Student: The target is the YjbR protein from Bacillales: MIHNKTINSIQGNELLSKVREIAIQFPEVTEAVDKFGHTSFRVKDKPFIMMGENEEGASLAIKTLKTTQQLLLEQPERFFKTRYIGQHGWTSLFTNQDLNWEEIEGYIKEAFLQTAPKKLSNEVLEAFQR

The starting design is a 67-residue minibinder: ELKELVKGVDESVVVEIMMEVAHVIDTHGGASKEEQLQAVKKIAKKHGVSEEAGKEFFKHALEEAAQ

Computed backbone of the complex, before any changes:
């Protein structure tokens, strides 16, 4: 149940494509598939998004600040603690419903900023203020 | 306990170890707990953490799997 595999469905690939489109807007982001089939988006080899797929559909986990996670979990029909790693701020979204991509873009930006080295995060923040 | 055993280890590495350990539990059909523990010890060695840390990761993953 908790073990996701390589994304290979039409729906899963559409979700991956949308997440990729957002994630690649940030500098030095890489996409990797590990030996267990998990897809991650990384900066300086540290993951801030993890994705997979199982019999119930595609999974999307984003590294959130603990304070953000607390707020998101107030909507348990939309968000849940990522199994095994939720105590580290990883928050999962239920993907079997319409997704709010404007909100998701915000969560991805937060995930990148908290994961990237300070210098790189500051460059993104300065560019955004222009 | 686990916090002490991985003190100084980057959080992203801790997360990666936990996911690898969870995989062992999920994909070891028929393997004994001892066989699974040996796989976990190899994961711990790969990431440069102690065998004691490996055992704690295994304990936490088993608790999560039982829920």
């Amino acid at each position: 149940m908790i073990h996701n595999k390589t994304i290979n469905s039409i729906q899963g690939n559409e979700l991956l494509s949308k997440v990729r489109e957002i994630a690649i807007q940030f500098p030095e982001v890489t996409e990797a598939v590990d030996k267990f089939g998990h897809t991650s988006f990384r900066v300086k080899d540290k993951p801030f998004i993890m994705m997979g797929e199982n019999e119930e559909g595609a999974s999307l986990a984003i590294k959130t600040l603990k304070t953000t996670q607390q707020l998101l979990l107030e909507q348990p029909e939309r968000f849940f603690k990522t199994r095994y790693i939720g105590q580290h701020g990883w928050t999962s979204l239920f993907t079997n419903q319409d997704l709010n991509w404007e909100e998701i873009e915000g969560y991805i930006k937060e995930a990148f900023l908290q994961t990237a080295p300070k210098k790189l995060s500051n460059e993104v923040l300065e560019a955004f203020q222009r | 306990e686990l916090k002490e055993l991985v003190k100084g280890v980057d959080e992203s590495v801790v997360v990666e170890i936990m996911m690898e350990v969870a995989h062992v539990i999920d994909t070891h059909g028929g393997a004994s707990k001892e066989e699974q523990l040996q796989a976990v010890k190899k994961i711990a060695k790969k990431h440069g953490v102690s065998e004691e840390a490996g055992k704690e990761f295994f304990k936490h993953a088993l608790e999560e799997a039982a829920q």

Where do they meet?

Tutor: Every structure and binding outcome we discuss comes from a structure prediction model, and none is measured. Binder helix 2 supplies most of the interface. Its Val15, Met18 and Met19 gather around target Ile85, while its Glu20 and His23 lie against target Phe36. Binder Ala22, along with Ala61 and Glu64 from helix 4, meets Tyr84 in a target loop. Binder Asp10 and Glu11 form salt bridges with Lys46 and Lys63, respectively, on the target's strands.

Each round is compared with the incumbent, the best design so far.

Student: What does the substitution A61T do?

Tutor: Its predicted effect is negative, so the starting design stays. Threonine still rests against target Tyr84, as Ala61 does, but binder Met18 loses that ring while binder Met19 gains target Met50. A branched side chain may shift how the helices sit around the tyrosine.

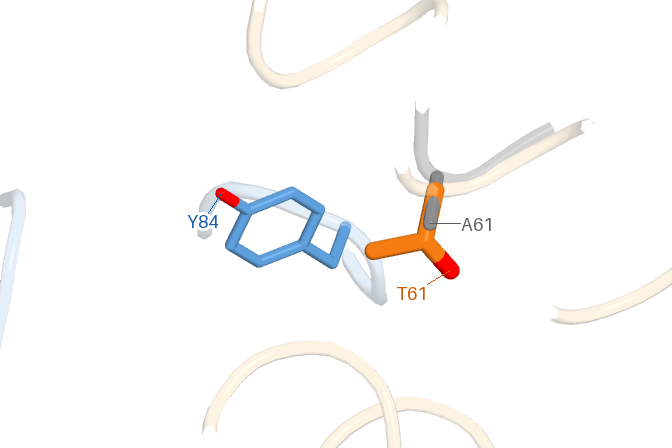
A61T beside target Tyr84, with the old side chain gray, the new one orange and the target residue blue. Throughout, dashed lines are the polar contacts of just the one model drawn; the text goes by what most predictions agree on, which may be fewer bonds.

Student: And D26E, on helix 2?

Tutor: It is expected to help, and it joins the incumbent. Asp26 only leans on target His3. Glu26 lies against both His3 and Tyr84 of the target, hydrogen-bonds to each, and forms a salt bridge with target Arg83. The charge is unchanged, so the extra methylene probably supplies useful reach.

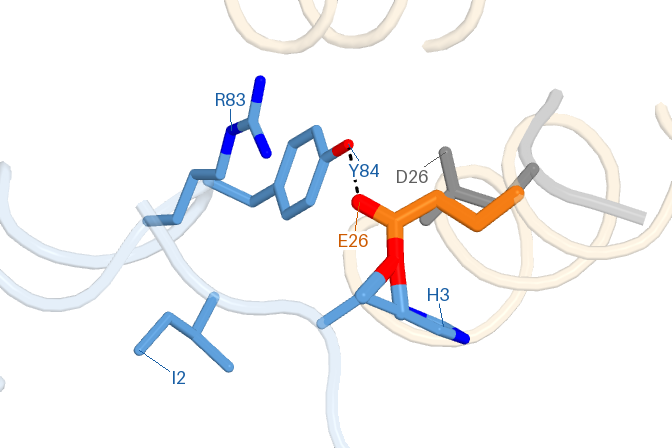
D26E with target Ile2, His3, Arg83 and Tyr84.

Student: How does A22F+A65H fare?

Tutor: The calculation strongly disfavors it. Phe22 still meets target Tyr84, but binder Ala61 loses that contact. His65 only grazes target Arg83 and Tyr84, and the backbone hydrogen bonds from binder positions 64 and 65 to Arg83 disappear. A new salt bridge from binder Glu16 to target Arg42 does not compensate. Added bulk may push helix 4 away, though this round cannot divide the blame.

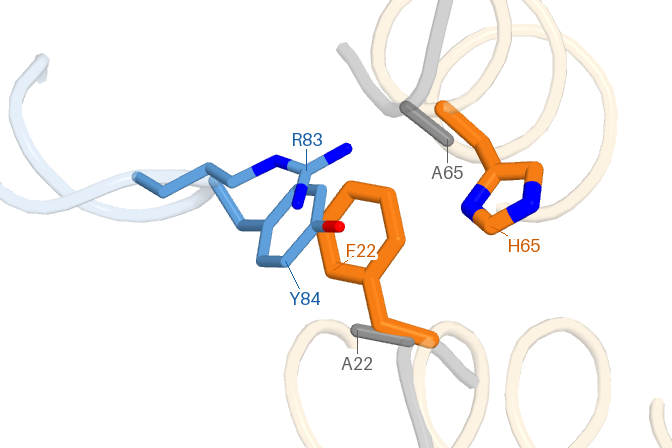
A22F+A65H with target Arg83 and Tyr84.

Student: What about E11K+K46A?

Tutor: That pair is expected to hurt. Glu11 has a salt bridge to target Lys63 and a hydrogen bond to target His88, whereas Lys11 finds no lasting partner. K46A removes the binder's own Lys46 from beside the like-charged target Lys35, and binder Glu16 again reaches target Arg42. Reversing the charge at 11 plausibly outweighs any relief, but neither substitution is tested alone.

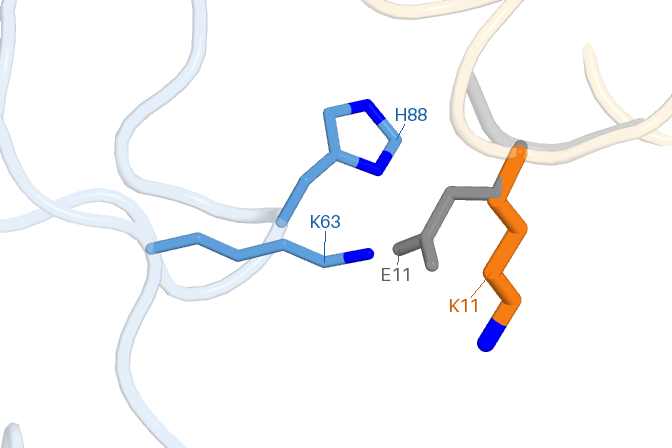
E11K with target Lys63 and His88.

Student: What happens with A22N?

Tutor: The predicted effect is strongly negative. Ala22 sits against target Tyr84, but with asparagine the binder cannot be placed reliably, so there are no new contacts to interpret. A larger, polar group may simply not fit where the methyl does.

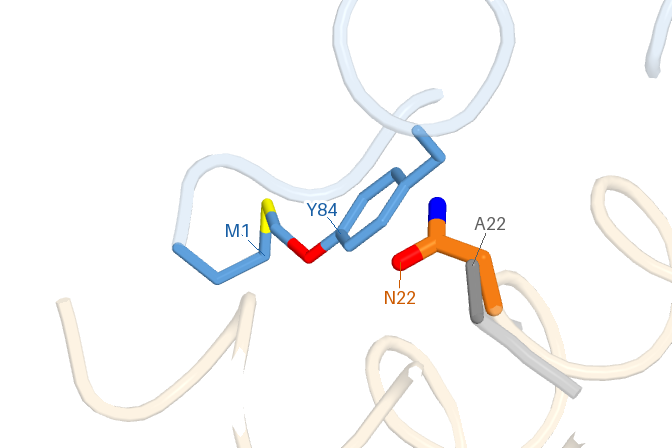
A22N with target Met1 and Tyr84.

Student: And E26L?

Tutor: The predicted effect is about neutral, and Glu26 stays. Leucine gives up the hydrogen bonds and salt bridge but settles against target Ile2 and Tyr84, while binder Glu20 gains a salt bridge to target Lys35. Glutamate and leucine both reach Tyr84 and aspartate does not, which suggests that covering the ring matters more here than charge.

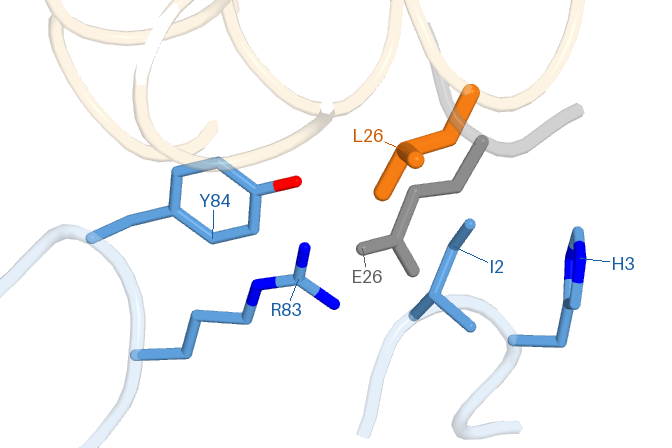
E26L with target Ile2, His3, Arg83 and Tyr84.

Student: What does D10N do, in the loop before helix 2?

Tutor: It is disfavored by the calculation. Asp10 pairs with target Lys46, while Asn10 hardly brushes it. The two side chains are nearly the same size, so losing the negative charge is the likely cost.

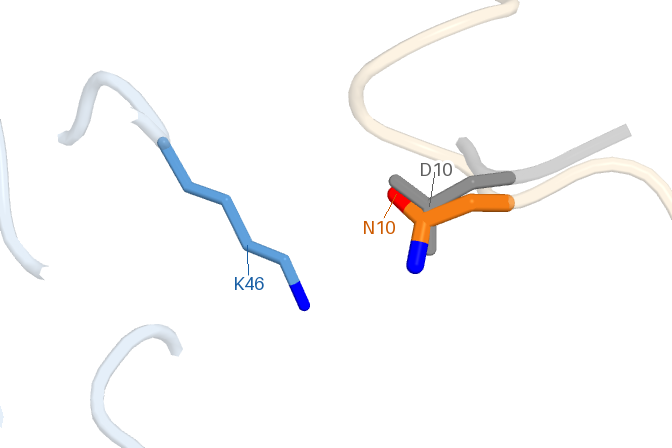
D10N with target Lys46.

Student: How about M18D, on helix 2?

Tutor: The calculation favors it, so the incumbent now carries M18D+D26E. Met18 lies against target Tyr84 and Ile85, whereas Asp18 hydrogen-bonds to Gln87 and His88, polar residues further along that target loop. Elsewhere, binder Val14 meets target His88, binder Met19 meets target Phe36, and binder Glu16 pairs with target Lys35, although binder Glu11 loses its hydrogen bond to His88. The gain could come from the new polar bonds or from a shorter side chain letting the helix resettle.

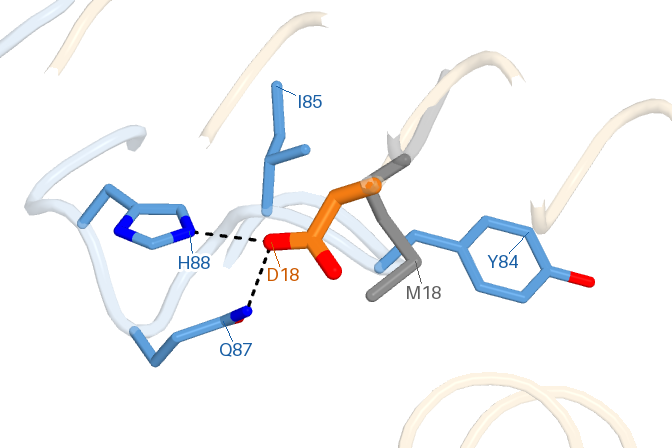
M18D with target Tyr84, Ile85, Gln87 and His88.

Student: What comes of D10Y+A61V?

Tutor: It is expected to hurt badly. The model finds no trustworthy arrangement for the complex, so contacts cannot explain the result. Tyrosine removes the charge that pairs with target Lys46, and valine puts a branched group beside target Tyr84. Each echoes an earlier setback, but their shares are unknown.

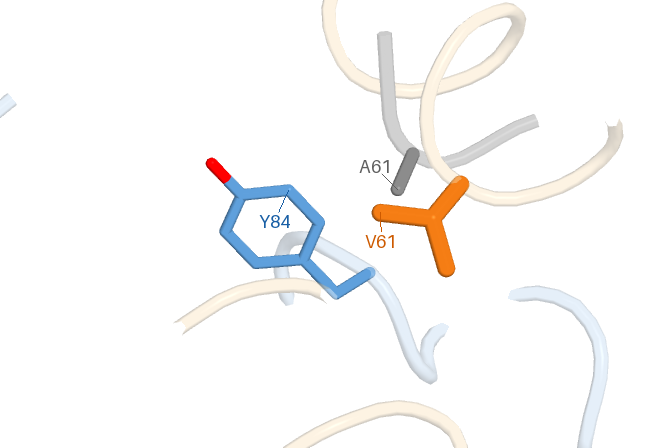
A61V with target Tyr84.

Student: And D18L?

Tutor: Its predicted effect is negative. Leucine trades the hydrogen bonds to target Gln87 and His88 for contact with target Ile85, and binder Glu11 regains its bond to His88. This resembles the methionine arrangement, suggesting that a bulky hydrophobic group suits this spot poorly.

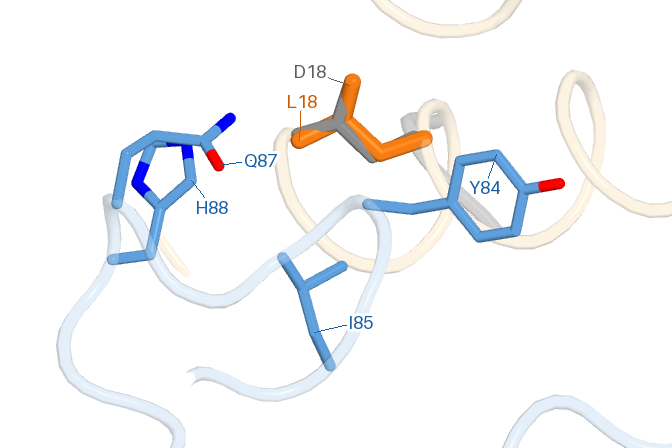
D18L with target Tyr84, Ile85, Gln87 and His88.

Student: How does E26L+A66Y compare?

Tutor: The calculation disfavors it. In this incumbent, Glu26 touches target Ile2 and Tyr84 and hydrogen-bonds to the latter. Leucine touches both, plus target His3, without that bond. Tyr66, on helix 4, only skims target Arg83, as alanine does, and binder Ala61 loses Tyr84. The earlier neutral E26L casts suspicion on A66Y, but the incumbent has changed since, so the cause remains open.

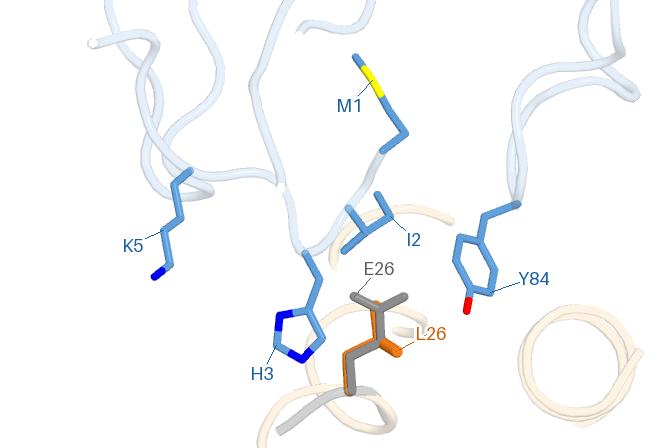
E26L with target Ile2, His3 and Tyr84 among its neighbours.

Student: What about E16S, on helix 2?

Tutor: That is expected to hurt. Glu16 forms a salt bridge with target Lys35, while serine makes no persistent contact with the target. Being short and uncharged, it presumably cannot engage the lysine.

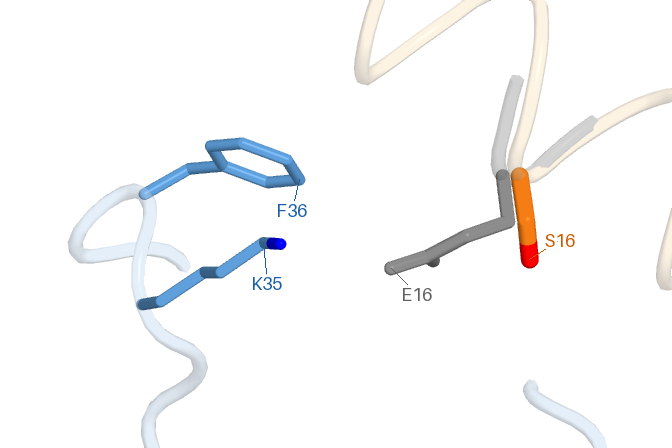
E16S with target Lys35 and Phe36.

Student: And E16K?

Tutor: The predicted effect is again negative. Lys16 has no stable partner, so the bridge to target Lys35 is gone. Binder Met19 also comes away from target Phe36, and binder Glu20 no longer rests on Lys35. Together with serine, this points to a preference for an acid facing that target loop.

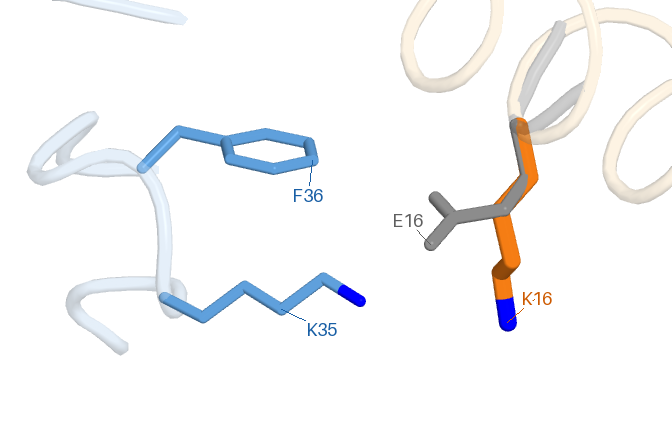
E16K with target Lys35 and Phe36.

Student: What does A22L do?

Tutor: It is heavily disfavored by the calculation. Leucine keeps alanine's contact with target Tyr84, but binder Glu26 and Ala61 stop packing against that residue, and binder His60 loses a hydrogen bond to its backbone. With aromatic, polar and aliphatic replacements all in strongly disfavored designs, size looks like the common problem. Alanine probably leaves room for both helices to close around the tyrosine.

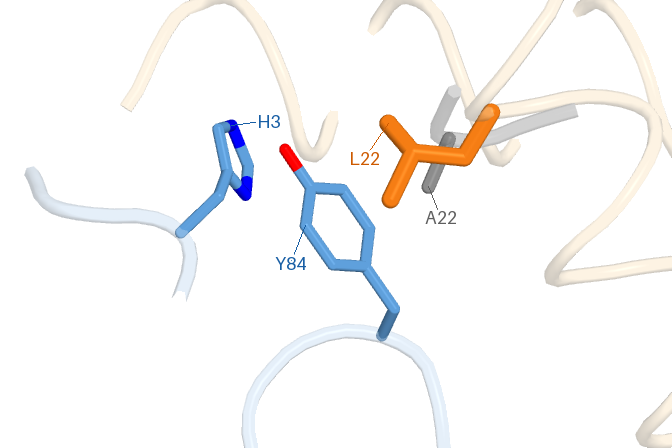
A22L with target His3 and Tyr84.

Student: How does D18A fare?

Tutor: It is expected to make little difference, so Asp18 stays. Alanine only grazes target Tyr84, Ile85 and His88. The hydrogen bonds to target Gln87 and His88 vanish, as does the one from binder His60 to the Tyr84 backbone. Since alanine roughly matches aspartate while methionine and leucine trail it, avoiding hydrophobic bulk may matter more than making those bonds.

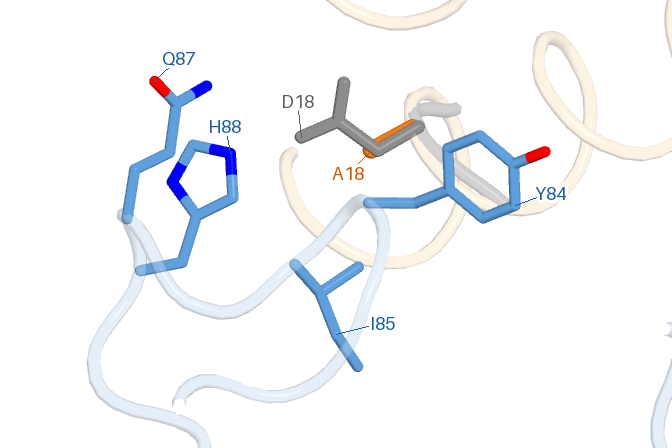
D18A with target Tyr84, Ile85, Gln87 and His88.

Student: And G29P+A39M?

Tutor: The predicted effect is positive, and both enter the incumbent. Neither position 29, in a binder loop, nor 39, on helix 3, has a sustained target contact before or after, so the contacts do not explain it. Proline might stiffen the loop and methionine might improve internal packing, but these are guesses, and neither substitution can be credited alone.

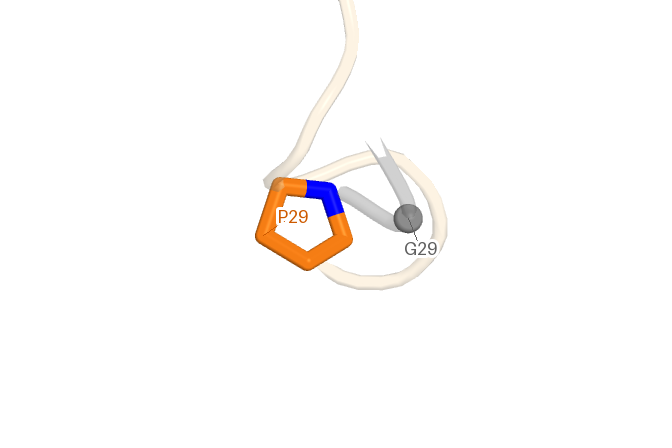
G29P, with the old binder laid onto the new pose and no target residue near enough to draw.

Student: Which design is best overall?

Tutor: The one carrying M18D+D26E+G29P+A39M. The calculation favors it greatly over the start, and its interface is predicted with confidence.

Its sequence is: ELKELVKGVDESVVVEIDMEVAHVIETHPGASKEEQLQMVKKIAKKHGVSEEAGKEFFKHALEEAAQ

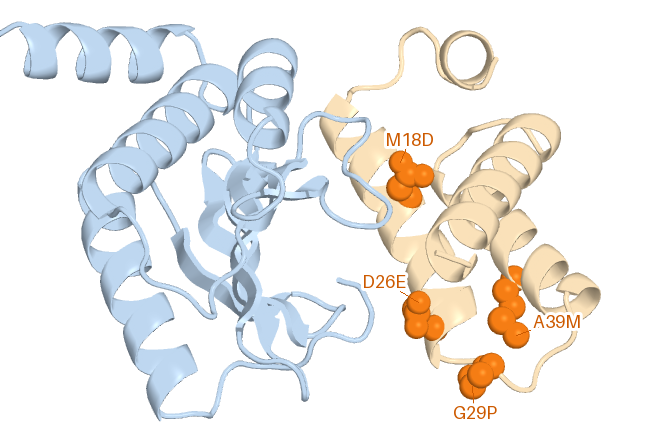
The whole final complex, with the target pale blue, the binder pale orange and the side chains that differ from the start as orange spheres.

Student: So what does this target want from a binder?

Tutor: The predictions favor a close fit around target Tyr84, with alanine at binder position 22 above all, and also at 61. Binder Glu64 and Ala65 add packing on that tyrosine and backbone hydrogen bonds to target Arg83. Position 26 does best with a side chain that reaches the ring, as glutamate does, with leucine comparable in the one round that isolates it.

They also favor acids facing the target's lysines: binder Asp10 for Lys46, Glu16 for Lys35 and, on the evidence of a paired substitution, Glu11 for Lys63. Position 18 does best when short, as aspartate or alanine. Binder Val15 and Met19 provide hydrophobic contact around target Ile85, although no round varies them, and Pro29 and Met39 are favored as a pair away from the interface.

The changes to avoid, by these predictions, are enlarging position 22, branching at 61, placing a bulky hydrophobic group at 18, and neutralizing or reversing the acids that meet the target's lysines.